Researcher: A proline sits in a target helix, surrounded by aliphatic side chains and arginines. That site belongs to a sirohydrochlorin cobaltochelatase from Acidobacteriota, possibly a single domain of it, and our binder is an 84-residue minibinder.

Target: MSVKTAIIVFAHGSSVESANEAVRSVTAAVAQSGGFGLVETAFLELASPDLPEAVARVAGKGAVHVIVAPYFLTLGIHLQRDLPRIIADILRRHPGLRIEVTEPLDGHPALRDIVLDRVKKALEC

Starting binder: GEEEEEEEEELYRRFQRFKAYLIRRGILRYDEEKGYWVFDIKYQNLLLPLIQLVYEQDEYEIEFVDDEDEDENYIYFRLRRKQQ

Backbone model:
Amino acid sequence: MSVKTAIIVFAHGSSVESANEAVRSVTAAVAQSGGFGLVETAFLELASPDLPEAVARVAGKGAVHVIVAPYFLTLGIHLQRDLPRIIADILRRHPGLRIEVTEPLDGHPALRDIVLDRVKKALEC
Amino acid sequence: GEEEEEEEEELYRRFQRFKAYLIRRGILRYDEEKGYWVFDIKYQNLLLPLIQLVYEQDEYEIEFVDDEDEDENYIYFRLRRKQQ
């Protein structure tokens, strides 16, 4: 994996810190399993870093390409409006940086398998 | 040099083709009276590539128009030439 590409796992953020730490654990697992050397977790609100700060961190470490992976089931109307503004502001501040945003989690077949697994385990008792 | 000019021309052509595609689909339109672009937020996944292409031109930046967001289903913006 190129040192110039960074992965940012982007979540909503919560005042419940254990929820934020759970997202950070996902980021760590993604980094380890995927072999990514430059990763960050970012939050929309209520936790640090936010997305602009996370991008600044990875850019400061040499990233020229950033893949933002939304850790959301879906993007609601407010985030659909806010995320483009956030990204545009980041691009204005970081000339030459490339940013891609992957699809959110909804629609991925793994979600069905996760839900089914949870249901099956409940039925076993 | 010549390679940089060819890259700039290709970036411009890609930007123009993508813009034309969005206009043809009814996703993007220019409001001549207001002097700004109108983007259908339902296609937000296409807005980010458009923003990226704008900044790859390295001539413009996006100015979002907040006073005209009466309809939350649309995003309103102008392209402003970057100041040196």

Modeller: Every structure here is computer-generated and every effect on binding is predicted from those structures, not measured. The proline is the target's P84, in a helical stretch from I77 to R92, followed by a strand carrying R98, I99 and V101. The binder lays its second helix across this surface, with strands and loops alongside. In the contacts we discuss, residues numbered 77 or higher are the target's, and lower ones are the binder's.

Researcher: The starting binder is the incumbent, our best so far. Its loop residue I41 rests on the target's I77, Q80 and R81, and its strand residue F64 on R85 and A88. Is I41H+F64E an upgrade?

Modeller: No, a large predicted downgrade. No reliable bound arrangement emerges. Both substitutions make hydrophobic contacts polar, which may be the cost, but their shares can't be separated.

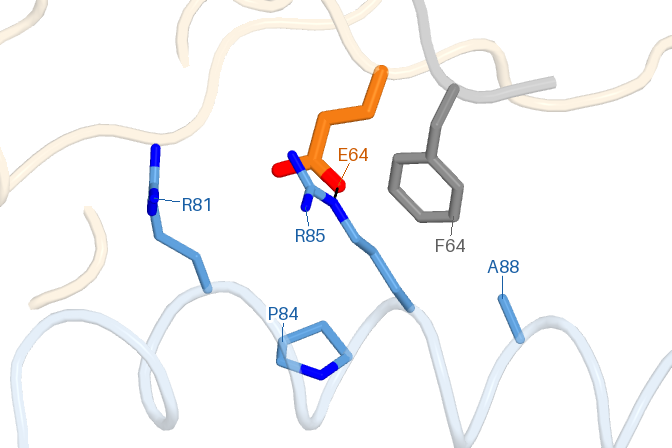
F64E near the target's R81, P84, R85 and A88, with the old side chain gray, the new one orange and target residues blue. These views use one predicted model apiece and draw its polar contacts as dashes; a bond that most other predictions lack is treated as absent in the text.

Researcher: Besides I41, the binder's loop residue E72 meets the target's R81, through a backbone hydrogen bond. Does I41K+E72D weaken or strengthen the association?

Modeller: It is predicted to weaken it. K41 only grazes I77 and Q80, D72 has no stable contact, and the salt bridge from E56 to R98 disappears. Lysine may be a poor neighbour for the positive R81.

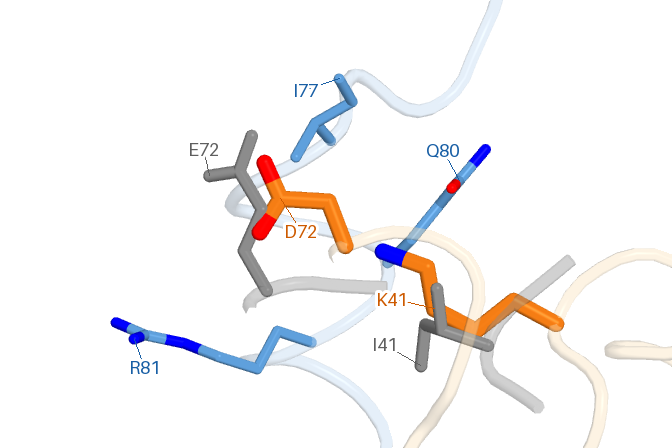
I41K+E72D beside the target's I77, Q80 and R81.

Researcher: That bridge ties the binder's second helix to the target's strand, while F64 covers R85 and A88. Categorise E56Q+F64Y.

Modeller: Strongly affinity-reducing, by prediction, with no dependable pose. Glutamine lacks the charge for the bridge, and tyrosine adds a hydroxyl to accommodate. Either could matter.

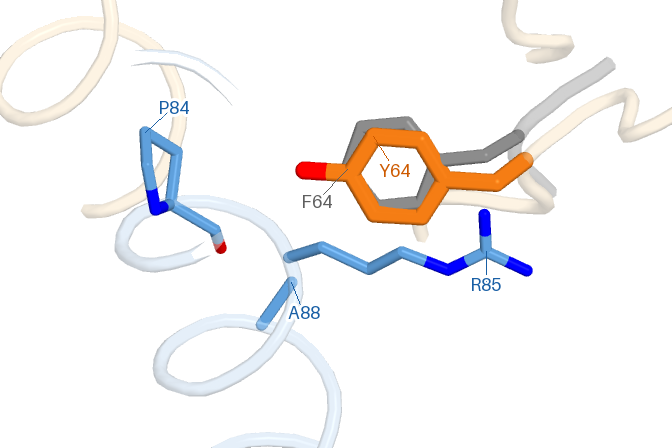
F64Y with the target's P84, R85 and A88.

Researcher: Y55, also in that helix, lies on the target's A88, L91 and R92, and I41 on I77, Q80 and R81. True or false: I41Y+Y55D would favor binding.

Modeller: False; it is expected to disfavor binding. The binder shifts, and Y41 touches only Q80. D55 bridges to R85 and R92 but sits near the target's like-charged D89. The new bridges apparently can't repay that repulsion and the lost packing.

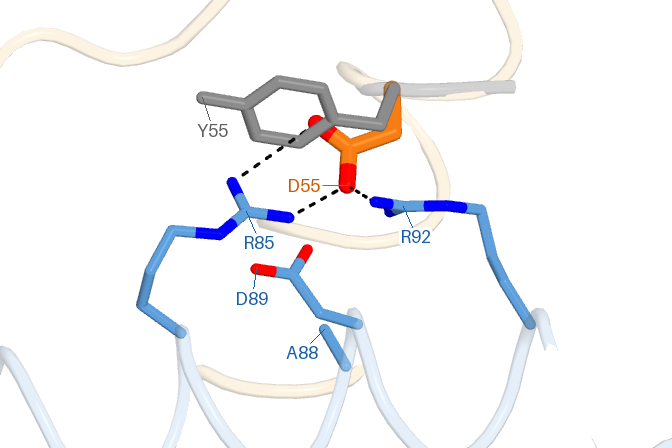
Y55D among the target's R85, A88, D89 and R92, with the old binder overlaid on the new pose.

Researcher: Take E56, the partner of R98, and F64, over R85 and A88. E56A+F64Y: good idea or bad idea?

Modeller: Bad idea; predicted binding drops sharply, and the pose is unresolved. Alanine also removes the charge, but with F64Y present again, neither substitution is isolated.

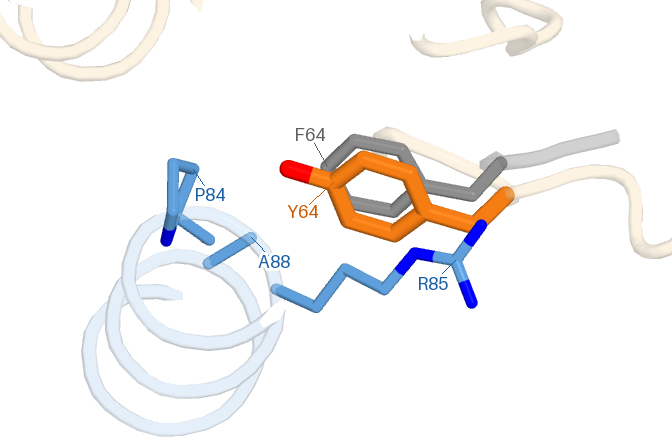
F64Y against the target's P84, R85 and A88.

Researcher: The binder's helical Q52 contacts L91 and R98 and hydrogen-bonds to the backbone of L97 and I99. F64 still covers R85 and A88. Is Q52D+F64W an upgrade?

Modeller: No, a steep downgrade in the model, with no trustworthy pose. Aspartate lacks the amide that donates hydrogen bonds, and tryptophan may be too bulky.

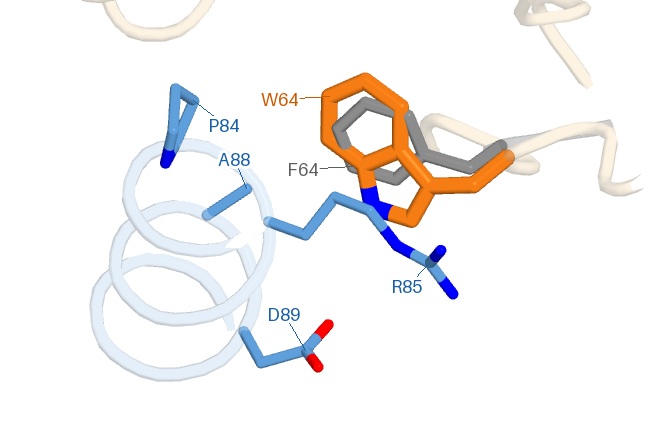
F64W near the target's P84, R85, A88 and D89.

Researcher: The binder's strand residue Y74 has a backbone hydrogen bond with R81, and E56 pairs with R98. Does E56Q+Y74E weaken or strengthen binding?

Modeller: It weakens predicted binding greatly, leaving no credible pose. F64 is intact here, so suspicion grows that E56's charge matters, though losing Y74's ring could also unsettle the binder.

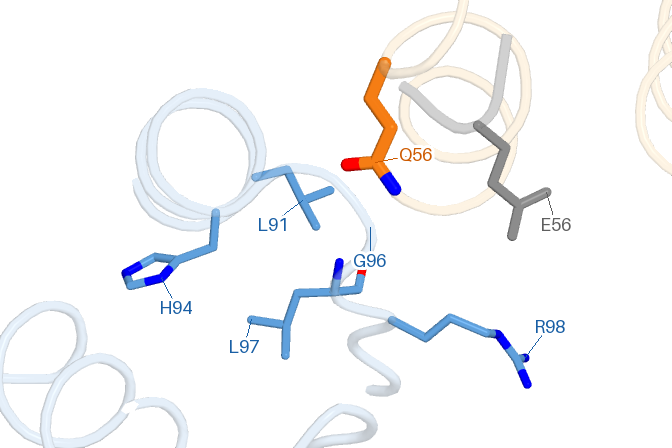
E56Q near the target's L91, L97 and R98, with the variant overlaid on the earlier pose.

Researcher: Q52 reaches L91 and the target's L97 to I99, while Y55 spans A88, L91 and R92. Categorise Q52N+Y55A.

Modeller: Affinity-reducing, as computed. N52 keeps the R98 contact and the I99 hydrogen bond but lets go of L91 and L97. A55 touches only L91. Losing the ring's broad coverage is a plausible cause, though both side chains shrink.

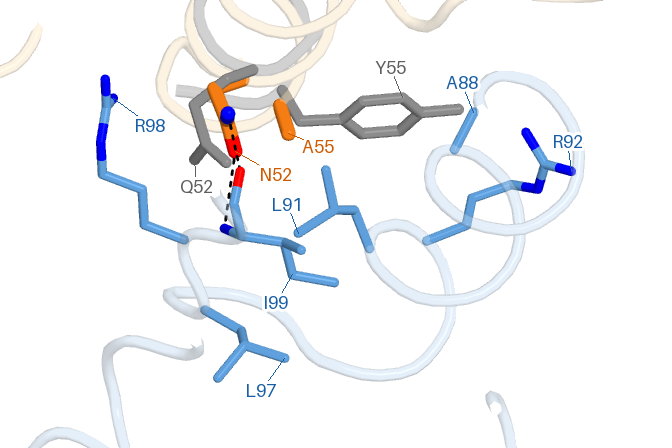
Q52N+Y55A with the target's A88, L91, R92, R98 and I99.

Researcher: Consider I41, on I77, Q80 and R81, with Q52, bonded to the backbone of L97 and I99. True or false: I41D+Q52E would favor binding.

Modeller: False; the model has it disfavoring binding. E52 gains a bridge to R98 but loses the L97 bond. D41 makes no lasting contact, and the binder's L48 and I51 come off P84. Charge pairing seems a poor trade for that packing.

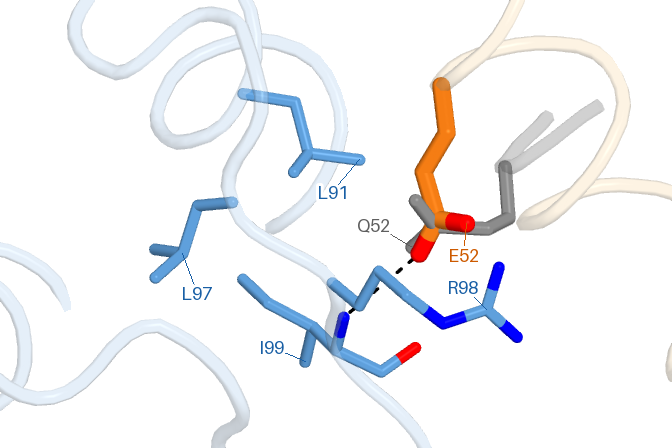
Q52E beside the target's L91, L97, R98 and I99.

Researcher: P49, in the binder's second helix, has no consistent contact with the target. P49E: good idea or bad idea?

Modeller: Good idea; predicted affinity rises greatly, and this becomes the incumbent. E49 has no consistent contact either, although the binder's Q44 gains a hydrogen bond to the backbone of Q80. Proline lacks a backbone NH and disrupts helices, so replacing it probably steadies the binding helix. An acid may also suit the arginine-rich surface.

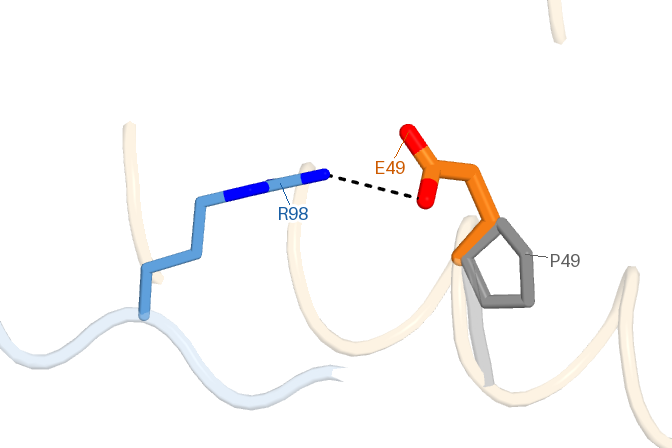
P49E with the target's R98.

Researcher: In this incumbent I41 touches Q80 and R81, and the helical L48 sits on P84, I87 and V101. Is I41L+L48Y an upgrade?

Modeller: Yes, a predicted upgrade, and both substitutions carry forward. Y48 keeps the leucine's contacts and adds L83, whereas L41 only brushes Q80 and R81. The ring likely fills the hydrophobic patch between the target's helix and strand better, though it isn't tested alone.

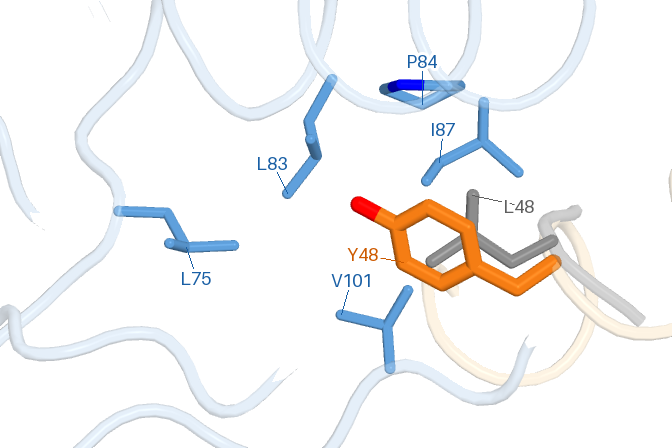
L48Y among the target's L83, P84, I87 and V101.

Researcher: On the same helix, L47 leans on the target's P84, and I51 on P84 and A88. Does L47F+I51M weaken or strengthen the association?

Modeller: It weakens it considerably in the prediction. F47 still meets P84 and M51 adds I87, but Q52 leaves L91, and the binder's Y74 and I75 lose R81. Perhaps bulkier or longer side chains here displace neighbouring contacts.

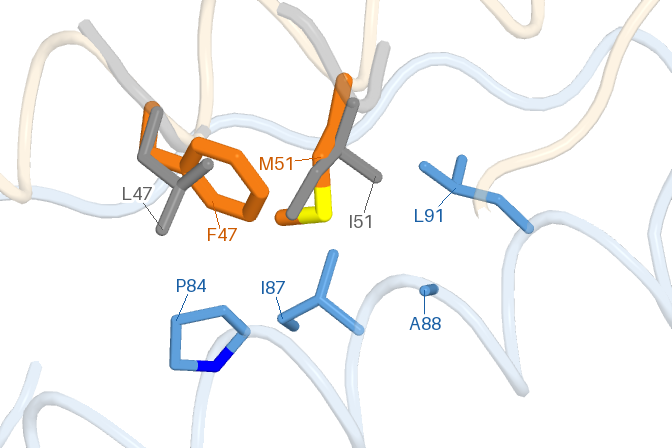
L47F+I51M over the target's P84, I87, A88 and L91.

Researcher: The binder's helical N45 skims the target's V101 and E103. Q52 contacts L91 and R98 and bonds to L97 and I99. Categorise N45D+Q52N.

Modeller: Affinity-enhancing, by prediction, making this the incumbent. D45 has no regular contact, and N52 retains just R98 and the I99 bond. E49 now bridges to R98, and L41 settles on R81. The shorter amide may leave room for that bridge. Q52N also appeared in a weaker design, with Y55A, so its own contribution is uncertain.

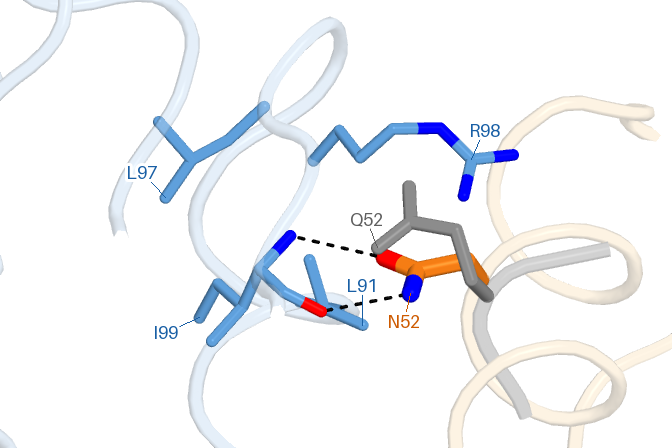
Q52N with the target's L91, L97, R98 and I99.

Researcher: N52 now lies against R98 and bonds to the backbone of I99. True or false: N52Y would favor binding.

Modeller: False; it is predicted to disfavor binding heavily. Y52 lies on G96, L97 and R98 without the I99 bond. Farther away, L41 loses R81, Q44 its packing on Q80, and Y48 its contact with L83. The ring probably can't fit where the amide does and nudges the whole helix.

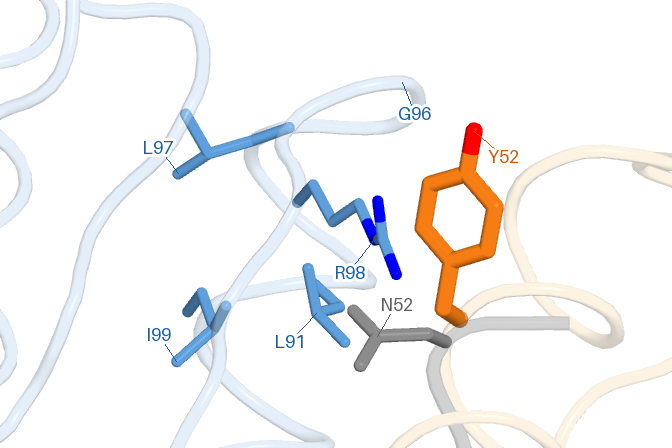
N52Y beside the target's G96, L97, R98 and I99.

Researcher: With N52 bonded to I99 and F64 on R85 and A88, is N52K+F64Y a good idea or a bad idea?

Modeller: Bad idea; expected binding falls a long way. Y64 keeps the phenylalanine's contacts, but K52 touches only G96, and the same distant packing disappears as with N52Y. That points toward position 52, where lysine may also be repelled by R98.

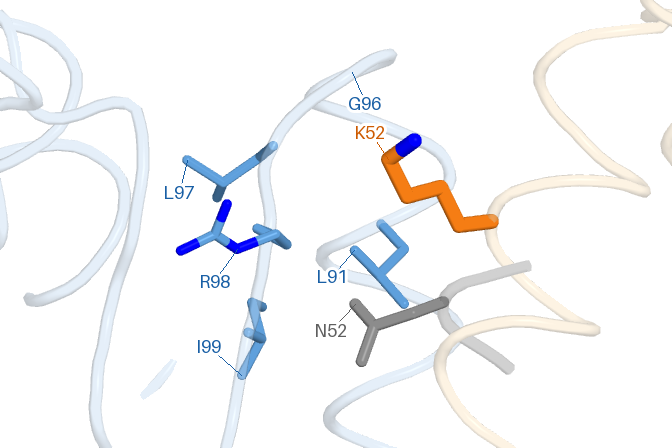
N52K near the target's G96, R98 and I99.

Researcher: D71, in a binder loop, makes only a glancing contact with the target's R81. Is D71E an upgrade?

Modeller: No, more of a sidegrade in predicted binding, so the incumbent stays. E71 is just as marginal, consistent with keeping the same charge at the rim.

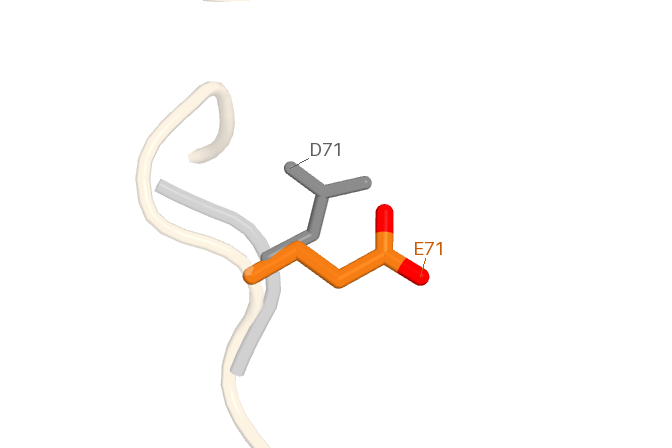
D71E, with no target residue close enough to draw.

Researcher: The binder's helical L53 has no persistent target contact, and its loop residue V65 has a backbone hydrogen bond with R85. Does L53F+V65N weaken or strengthen binding?

Modeller: It is predicted to weaken it. F53 remains off the interface, and N65 loses the bond, scarcely reaching R85. Since that bond uses the backbone, a change in loop shape is a possible cause.

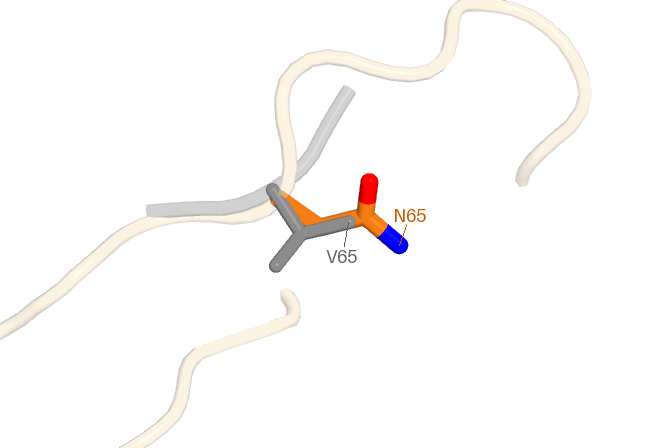
V65N, with no target residue near enough to show.

Researcher: Which design is best overall?

Modeller: The one carrying I41L+N45D+L48Y+P49E+Q52N. It has a confidently modelled interface and is predicted to bind far better than the start.

Final binder: GEEEEEEEEELYRRFQRFKAYLIRRGILRYDEEKGYWVFDLKYQDLLYELINLVYEQDEYEIEFVDDEDEDENYIYFRLRRKQQ

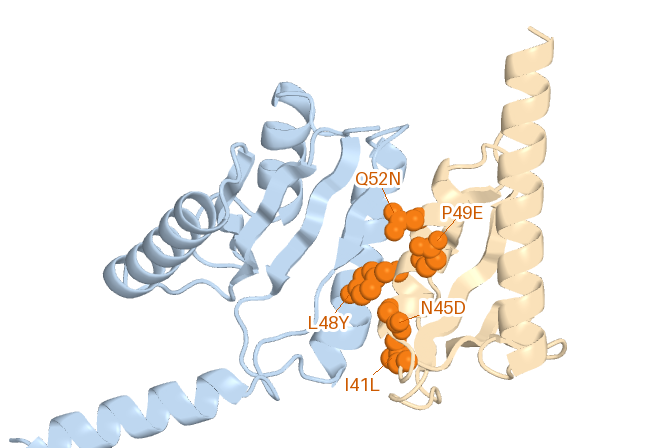
The final complex, with the target pale blue, the binder pale orange and side chains that differ from the start as orange spheres.

Researcher: What does this target want from a binder?

Modeller: The predictions favor a hydrophobic helix face, with no proline at binder position 49. Y48 covers the target's L83, P84, I87 and V101, the aliphatic L47 and I51 sit on P84, and Y55 spans A88, L91 and R92. Beside the helix, they favor F64 over R85 and A88 and an aliphatic residue at 41 near R81. Position 52 suits an amide that bonds to the backbone of I99.

Around that core, acids meet the target's arginines: E49 and E56 pair with R98, D66 with R85, and E70 with R81, while V65's backbone also holds R85. The predictions argue against tyrosine or lysine at 52. Less certainly, since these substitutions come in pairs, they argue against neutralising E56, adding bulk at 47 and 51, replacing F64 or V65, and trading the packing at 41 or 55 for charge.